# A helical minibinder against a bacterial PRD domain

The surface covered by this binder, on a PRD domain-containing protein from Enterobacterales, was made of several helices and a long loop. It mixed nonpolar side chains with histidines and acidic residues. The binder, 76 residues long, laid two helices across it.

Target sequence: MAFIRTLLEGRNITPNAVQEQMLTSHVRAMAHRSLTGEPLPEVEESLFEEISADSLEMAKAVVEQFGNLPVEEAWLLSVHFEVAKDNL

Starting binder sequence: SPRSRRTIRMLTRQISFLVNKYEEVAEELENEEEEESEEERRRKRELLRNILQLIIELAFLLIRFMIQVAEAEANQ

Predicted starting complex, target first:
């Protein structure tokens, strides 16, 4: 979580308390899938075409920290970052 | 706002896709269409759980986002 806060601060994104809880829960689920090898549903890239480049870049940086997660994890995670950008 | 509407549409599309995927996998598991190993059935059950968790997660994000937007518009 500390790494994620550093990324968000660098892009002036401040999640509210609920968004932070949801993000933490999602990251725990990612860690579980990384440890167990449990499958992720097939998702189409077109479902994420509205995600901004900076949100996706942050998500890719986080997913890379695990080292063994597919790019779809970055797509799913990026939704949390994109939603947090609308707190203005 | 136009940005808020795009976000709502995106989340709605993602949820709809995942609900359809859930139904598809659940149907495969119920029908036992071919001789599947216990490992393959276990994997499908794990997949169903993960799909459901994502649906719930995205639905909660959508609901909270919509409440936030409604509150912001009421204060403007």
């Amino acid at each position: 979580m500390a790494f994620i806060r550093t990324l968000l601060e660098g892009r002036n994104i401040t999640p509210n308390a609920v968004q932070e809880q949801m993000l933490t829960s999602h990251v725990r689920a990612m860690a579980h899938r990384s440890l167990t090898g449990e499958p992720l549903p097939e998702v189409e890239e077109s479902l994420f075409e509205e995600i901004s480049a900076d949100s996706l870049e942050m998500a890719k940086a986080v997913v890379e920290q695990f080292g063994n997660l597919p790019v779809e994890e970055a797509w799913l995670l990026s939704v949390h970052f994109e939603v947090a950008k609308d707190n203005l | 706002s136009p940005r808020s509407r795009r976000t709502i549409r995106m989340l709605t599309r993602q949820i709809s896709f995942l609900v359809n995927k859930y139904e598809e996998v659940a149907e495969e598991l119920e029908n036992e269409e071919e001789e599947e190993s216990e490992e393959e059935r276990r994997r499908k059950r794990e997949l169903l759980r993960n799909i459901l968790q994502l649906i719930i997660e995205l639905a909660f994000l959508l609901i909270r986002f919509m409440i936030q937007v409604a509150e912001a518009e009421a204060n403007q």

Every structure and outcome here was computed, and none was measured in an assay. Each design made substitutions in the binder and was compared with the baseline, the best design up to that point.

## 1. Along the first helix

The first design combined Ser4→Tyr + Met10→Ile + Arg13→His. Ser4 had no steady contact, Met10 lay against target Ile51, and Arg13 formed a salt bridge with target Glu49. Predicted binding held steady, and the baseline stayed.

Ile10 kept the contact with Ile51 and also met target Glu50, while Tyr4 and His13 only grazed the target. The Glu49 bridge seemed dispensable here, although new contacts from binder Arg6 and Thr7 may have compensated.

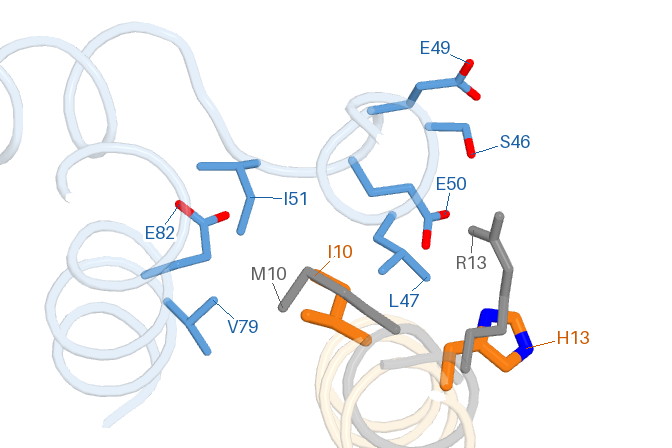
Met10→Ile and Arg13→His near target Leu47, Glu49, Glu50 and Ile51, with old side chains in gray, new ones in orange and target residues in blue. The close-ups each come from a single predicted structure, whose polar contacts are dashed; some don't hold up in repeat predictions, and the text doesn't count them.

## 2. Position 21

The binder was altered by Lys21→Tyr, at a first-helix position without a lasting target contact. Its modelled grip loosened, and the substitution was dropped.

The ring reached target Pro41 and Glu42, but the second helix lost contacts, including the salt bridge from Arg49 to target Glu38. Accommodating the tyrosine may have shifted the binder.

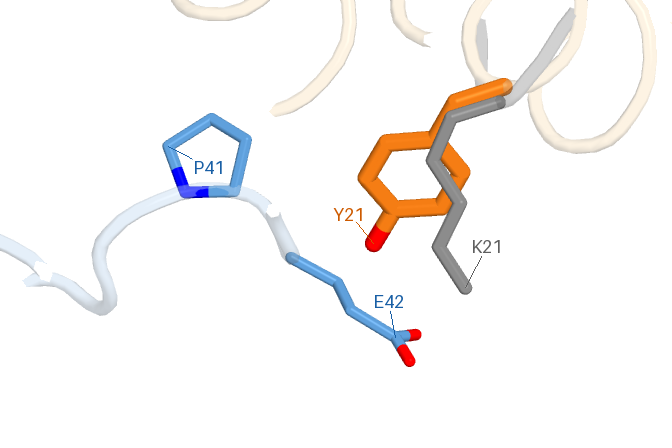
Lys21→Tyr beside target Pro41 and Glu42.

## 3. Position 43

Arg43→Gln changed a second-helix residue that only brushed target Pro39. Neither baseline nor variant was predicted to bind better, so arginine remained. Glutamine brushed the same proline, suggesting that the charge mattered little at this edge.

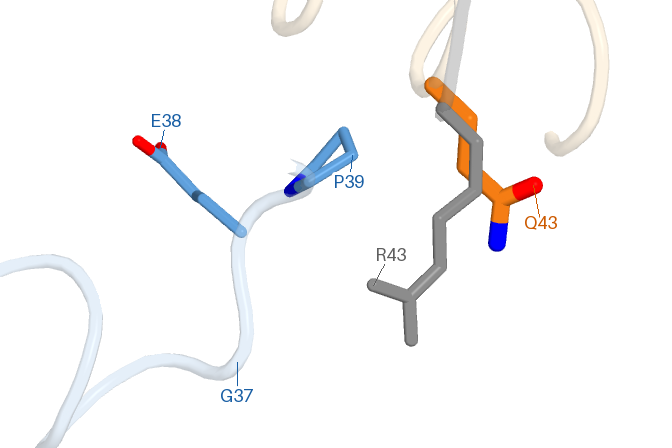
Arg43→Gln near target Gly37, Glu38 and Pro39.

## 4. Position 10

Met10→Glu replaced the side chain resting on target Ile51. It severely impaired predicted binding and was discarded.

No reliable pose emerged, leaving the new contacts unknown. A carboxylate probably suited neither the nonpolar Ile51 nor the nearby acidic target residues, whereas isoleucine in design 1 had preserved the hydrophobic character.

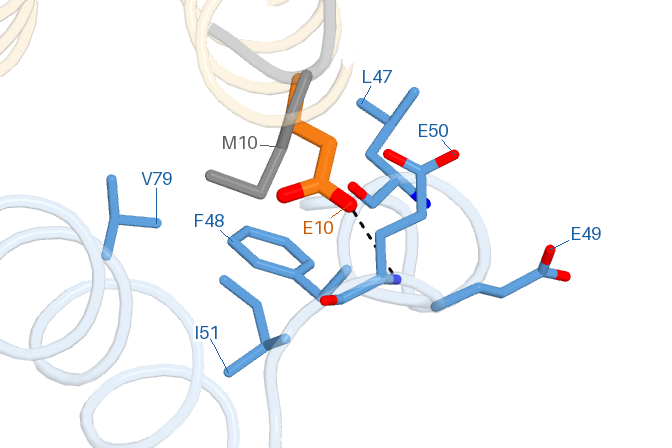
Met10→Glu with target Phe48, Glu49, Glu50, Ile51 and Val79.

## 5. Position 57

Next came Glu57→Asp in the second helix. The glutamate lay against target Met22 and hydrogen-bonded to target His26 and His80. Computed binding stayed level, and glutamate was retained.

Aspartate gave up the packing but kept both hydrogen bonds. The carboxylate thus appeared to matter more than the length of the side chain.

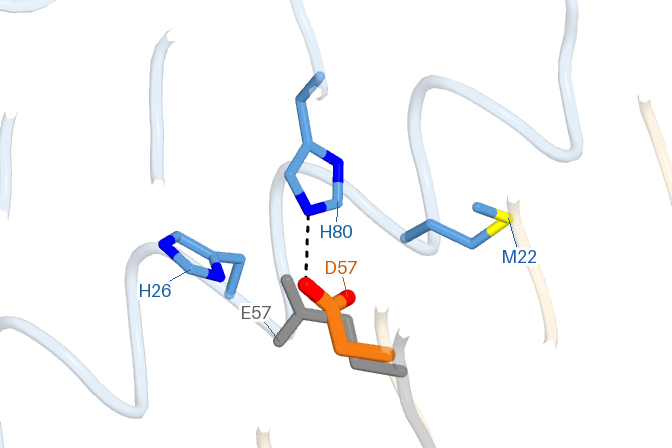
Glu57→Asp facing target Met22, His26 and His80.

## 6. Positions 4, 13 and 49

Ser4→Leu + Arg13→Glu + Arg49→Lys altered the uncontacted serine and two arginines, paired respectively with target Glu49 and Glu38. The expected grip weakened greatly, and the baseline stood.

The complex could not be modelled with confidence. Glu13 would have set like charge against target Glu49, plausibly a harsher change than the earlier histidine, but its effect was not isolated.

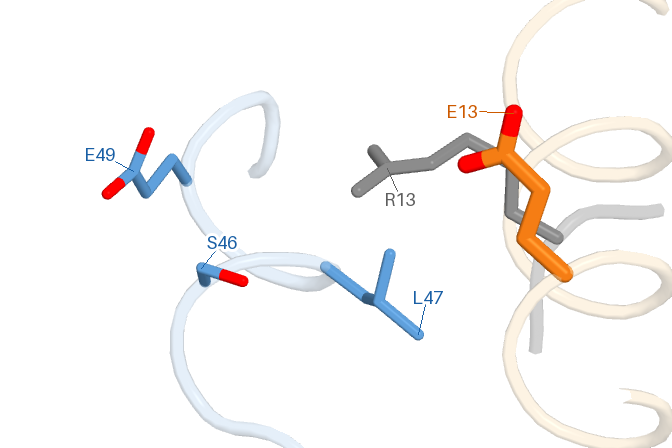
Arg13→Glu near target Ser46, Leu47 and Glu49.

## 7. Positions 6, 46 and 47

This design carried Arg6→Glu + Glu46→Arg + Leu47→Met. Arg6 formed a salt bridge with target Glu50, Glu46 lay on target Glu38 and Pro39, and Leu47 covered target Pro39, Leu40 and Pro41. The baseline was by far the better predicted binder and was kept.

Glu6 scarcely reached Glu50, and neither Arg46 nor Met47 held a steady contact. Charge repulsion at position 6 and lost packing on the loop could both have contributed.

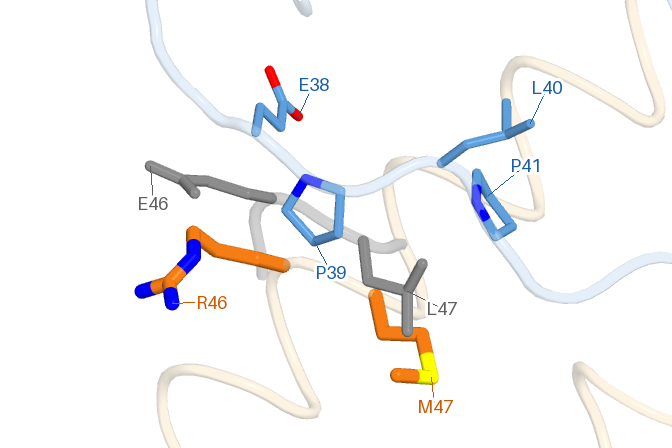
Leu47→Met and Glu46→Arg along target Glu38, Pro39, Leu40 and Pro41.

## 8. Positions 11, 57 and 61

Leu11→Trp + Glu57→Val + Leu61→Ile involved both helices. Leu11 lightly touched target Val79 and Val83, Glu57 engaged the two target histidines, and Leu61 rested on target Met22 and His80. The set sharply reduced modelled binding and was not adopted.

No dependable pose was obtained. Valine could not have supplied the histidine hydrogen bonds, though the bulky tryptophan or the β-branched isoleucine might also have fitted poorly.

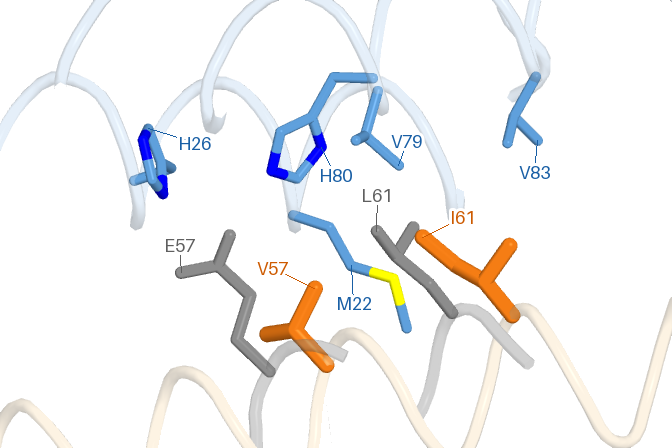
Glu57→Val and Leu61→Ile with target Met22, His26, Val79, His80 and Val83.

## 9. Position 14

Gln14→Leu was tried where glutamine lay against target Phe48 and hydrogen-bonded to the backbone of target Leu47. Binding was about unchanged in the model, and so was left to the existing baseline.

Leucine kept the Phe48 contact, and binder Met10 gained one with target Val79. Nonpolar packing may have offset the lost hydrogen bond.

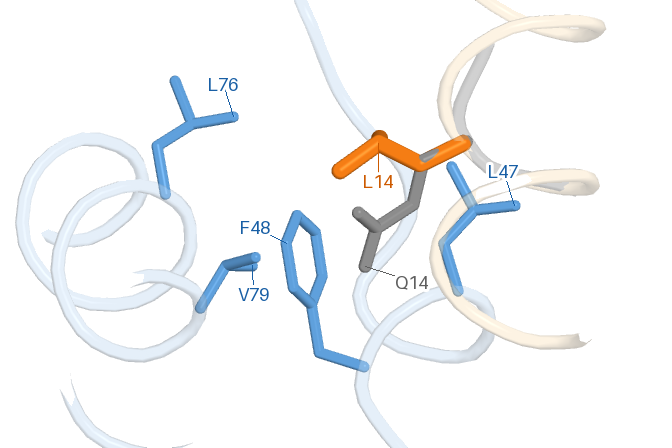
Gln14→Leu near target Leu47, Phe48, Leu76 and Val79.

## 10. Position 6

Arg6→Tyr replaced the salt-bridge partner of target Glu50. The predicted grip slackened drastically, and arginine stayed.

Tyrosine lay against Glu50 but offered no positive charge. Binder Arg13 also lost its salt bridge and Gln14 its backbone hydrogen bond, suggesting that a basic residue here helped seat the first helix.

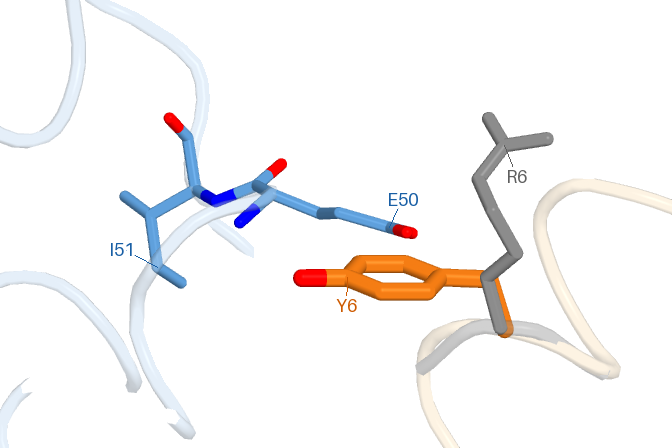
Arg6→Tyr beside target Glu50 and Ile51.

## 11. Positions 6, 14 and 58

Arg6→Lys + Gln14→Ile + Leu58→Phe changed the partner of target Glu50, the glutamine at target Leu47 and Phe48, and a leucine that hardly reached target Val79. The variant was the better predicted binder and became the baseline.

Phe58 packed against target Leu76 and Val79, Ile14 against Phe48, and Lys6 against Glu50 without a salt bridge. Binder Leu11 settled onto target Val83, and Asn50 gained hydrogen bonds to target Arg33 and Glu38. Fuller coverage of the nonpolar patch was a plausible cause, but no single substitution could be credited.

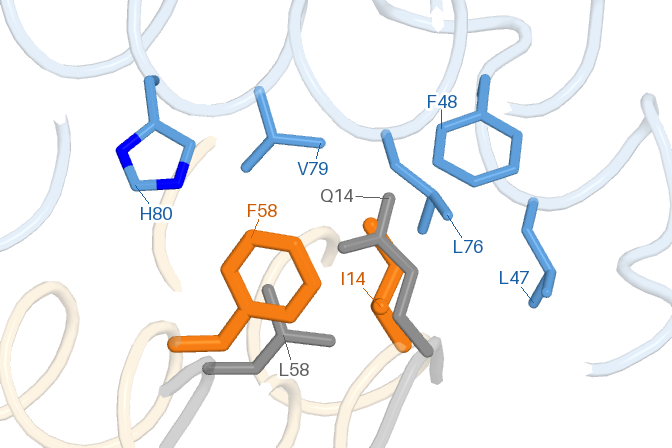
Gln14→Ile and Leu58→Phe around target Phe48, Leu76, Val79 and His80.

## 12. Position 68

Gln68→Asp lay late in the second helix, where glutamine now made only glancing contact with target Asn16, Asp86 and Asn87. It boosted computed binding and was carried forward.

Aspartate retained just a light touch on Asn16, so the contacts did not explain the gain.

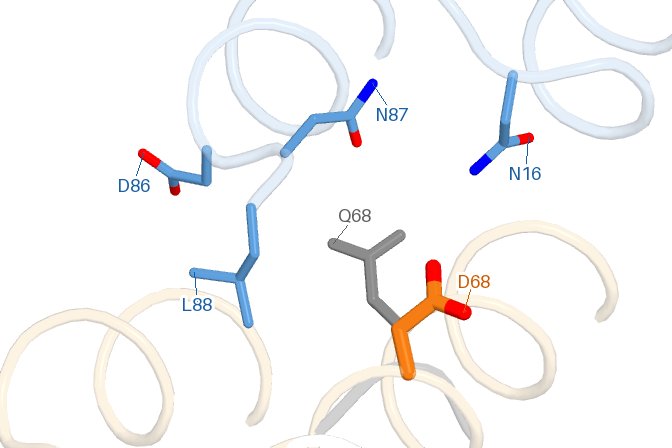
Gln68→Asp near target Asn16, Asp86, Asn87 and Leu88.

## 13. Position 14

Ile14→Leu exchanged the residue on target Phe48 for its isomer. Predicted binding was essentially the same, and isoleucine remained.

Leucine touched target Val79 as well as Phe48. The site apparently accepted either branching pattern.

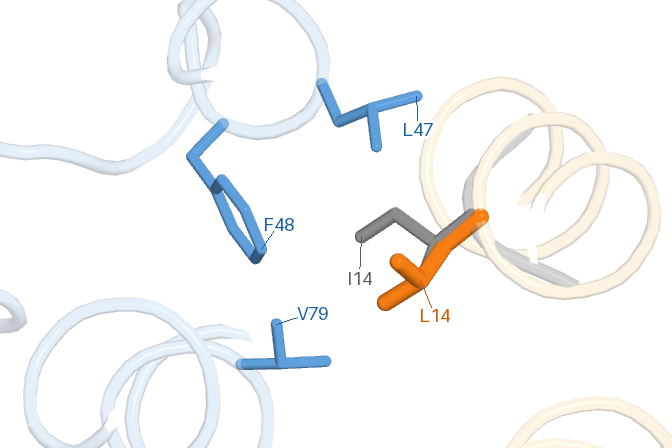
Ile14→Leu with target Leu47, Phe48 and Val79.

## 14. Position 6

Lys6→Arg returned the original residue to a site where lysine rested on target Glu50. The modelled grip tightened, making this the baseline.

Arginine kept that contact, hydrogen-bonded to the Glu50 backbone, and formed salt bridges with target Glu82 and Asp86. Its broad guanidinium group could probably serve several acceptors better than lysine's single amine. The gain in design 11 had therefore likely come despite the lysine.

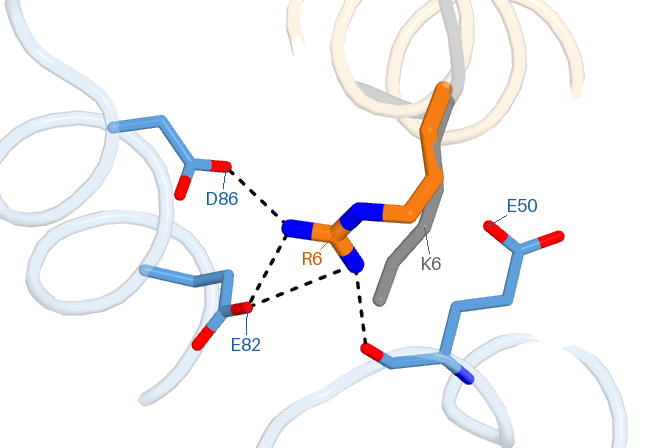
Lys6→Arg among target Glu50, Glu82 and Asp86.

## 15. Position 50

Asn50→Ala changed a second-helix residue hydrogen-bonded to target Arg33, Glu38 and the backbone of Pro39. The baseline was predicted to bind better, so asparagine was kept.

Alanine only skimmed target Pro39 and Pro41, and binder Leu47 lost contact with target Leu40. The amide, both a donor and an acceptor, had probably secured the binder against this loop.

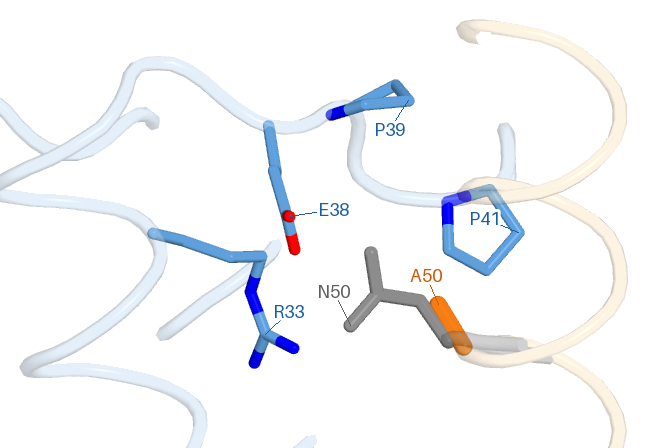
Asn50→Ala beside target Arg33, Glu38, Pro39 and Pro41.

## 16. Positions 4, 47 and 57

Ser4→Thr + Leu47→Phe + Glu57→Gln altered a serine grazing target Leu88, the leucine covering target Pro39 to Pro41, and the glutamate bonded to target His26 and His80. Expected binding suffered heavily, and the set was rejected.

Thr4 made no steady contact. Phe47 covered the same loop residues, but binder Asn50 lost its backbone hydrogen bond. Gln57 bonded to target Ser25 and His26 and left His80. Loss of the carboxylate would fit designs 5 and 8, though the larger ring may have shared responsibility.

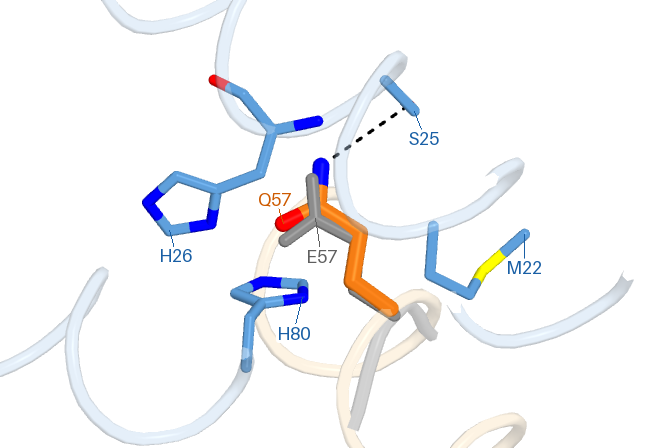
Glu57→Gln with target Met22, Ser25, His26 and His80.

## 17. Position 43

Arg43→Asn was tried with the arginine now hydrogen-bonded to the backbone of target Gly37. Computed binding held level, and the baseline was unchanged.

Asparagine lost that bond and merely brushed target Pro39. As in design 3, the position seemed to contribute little.

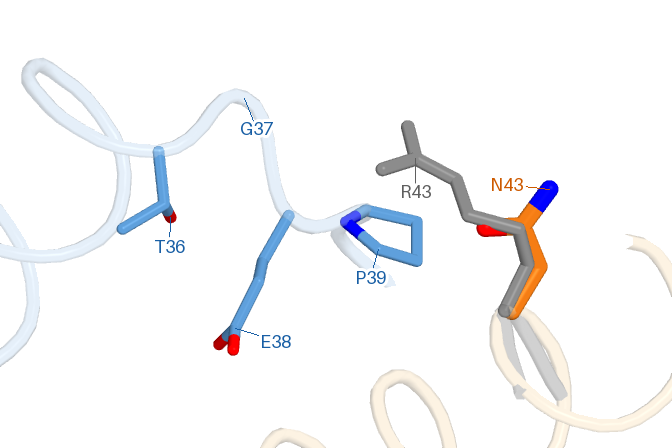
Arg43→Asn near target Thr36, Gly37, Glu38 and Pro39.

## 18. Position 46

Glu46→Tyr replaced a residue lying on target Pro39 and against the like charge of target Glu38. The predicted grip stayed much as it was, and glutamate was retained.

Tyrosine covered both residues without the charge conflict, suggesting that repulsion at this edge had cost little.

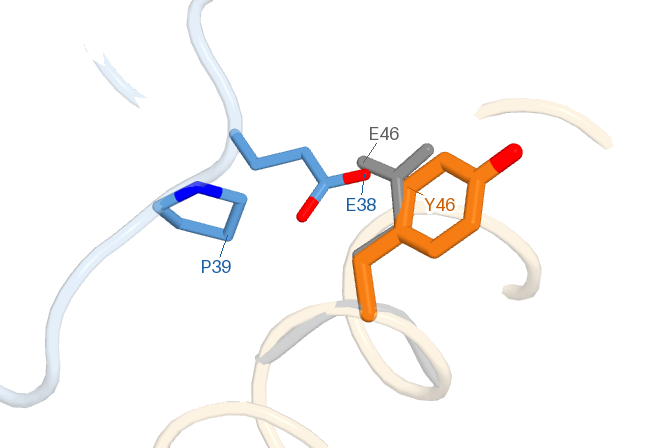
Glu46→Tyr against target Glu38 and Pro39.

## What the predictions favored

The best design overall was design 14. It differed from the start by Gln14→Ile + Leu58→Phe + Gln68→Asp, had a confidently modelled interface, and was predicted to bind far better.

Final binder sequence: SPRSRRTIRMLTRIISFLVNKYEEVAEELENEEEEESEEERRRKRELLRNILQLIIEFAFLLIRFMIDVAEAEANQ

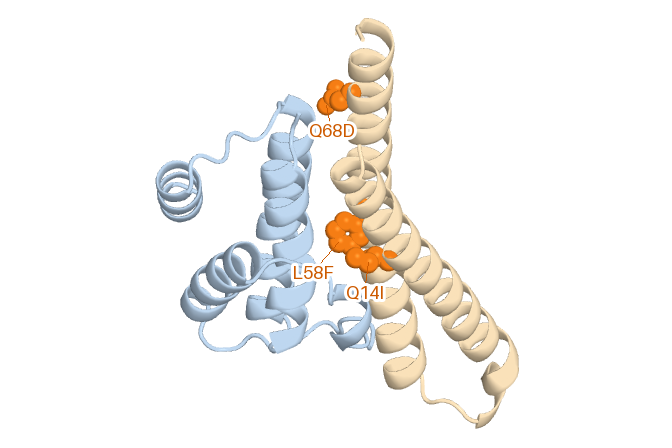
The final complex, with the target in pale blue, the binder in pale orange and side chains differing from the start as orange spheres.

The predictions favored nonpolar coverage of target Phe48, Ile51, Leu76 and Val79. The binder supplied it with methionine at 10, isoleucine or leucine at 14, and phenylalanine at 58, although the ring was never tested alone. Binder Leu47 covered the target's proline-containing loop, and Leu61 lay on target Met22 and His80.

Around this packing, the models preferred arginine at binder position 6 for target Glu50, Glu82 and Asp86, and asparagine at 50 for target Arg33, Glu38 and Pro39. A carboxylate at 57 appeared to suit target His26 and His80, while aspartate at 68 helped for unclear reasons. Binder positions 43 and 46 tolerated the substitutions made there singly.

The predictions argued against glutamate at binder position 10, tyrosine at 6 or 21, and alanine at 50. On weaker evidence from combined substitutions, they also disfavored acids at 6 or 13, replacing Leu47, and removing the charge at 57.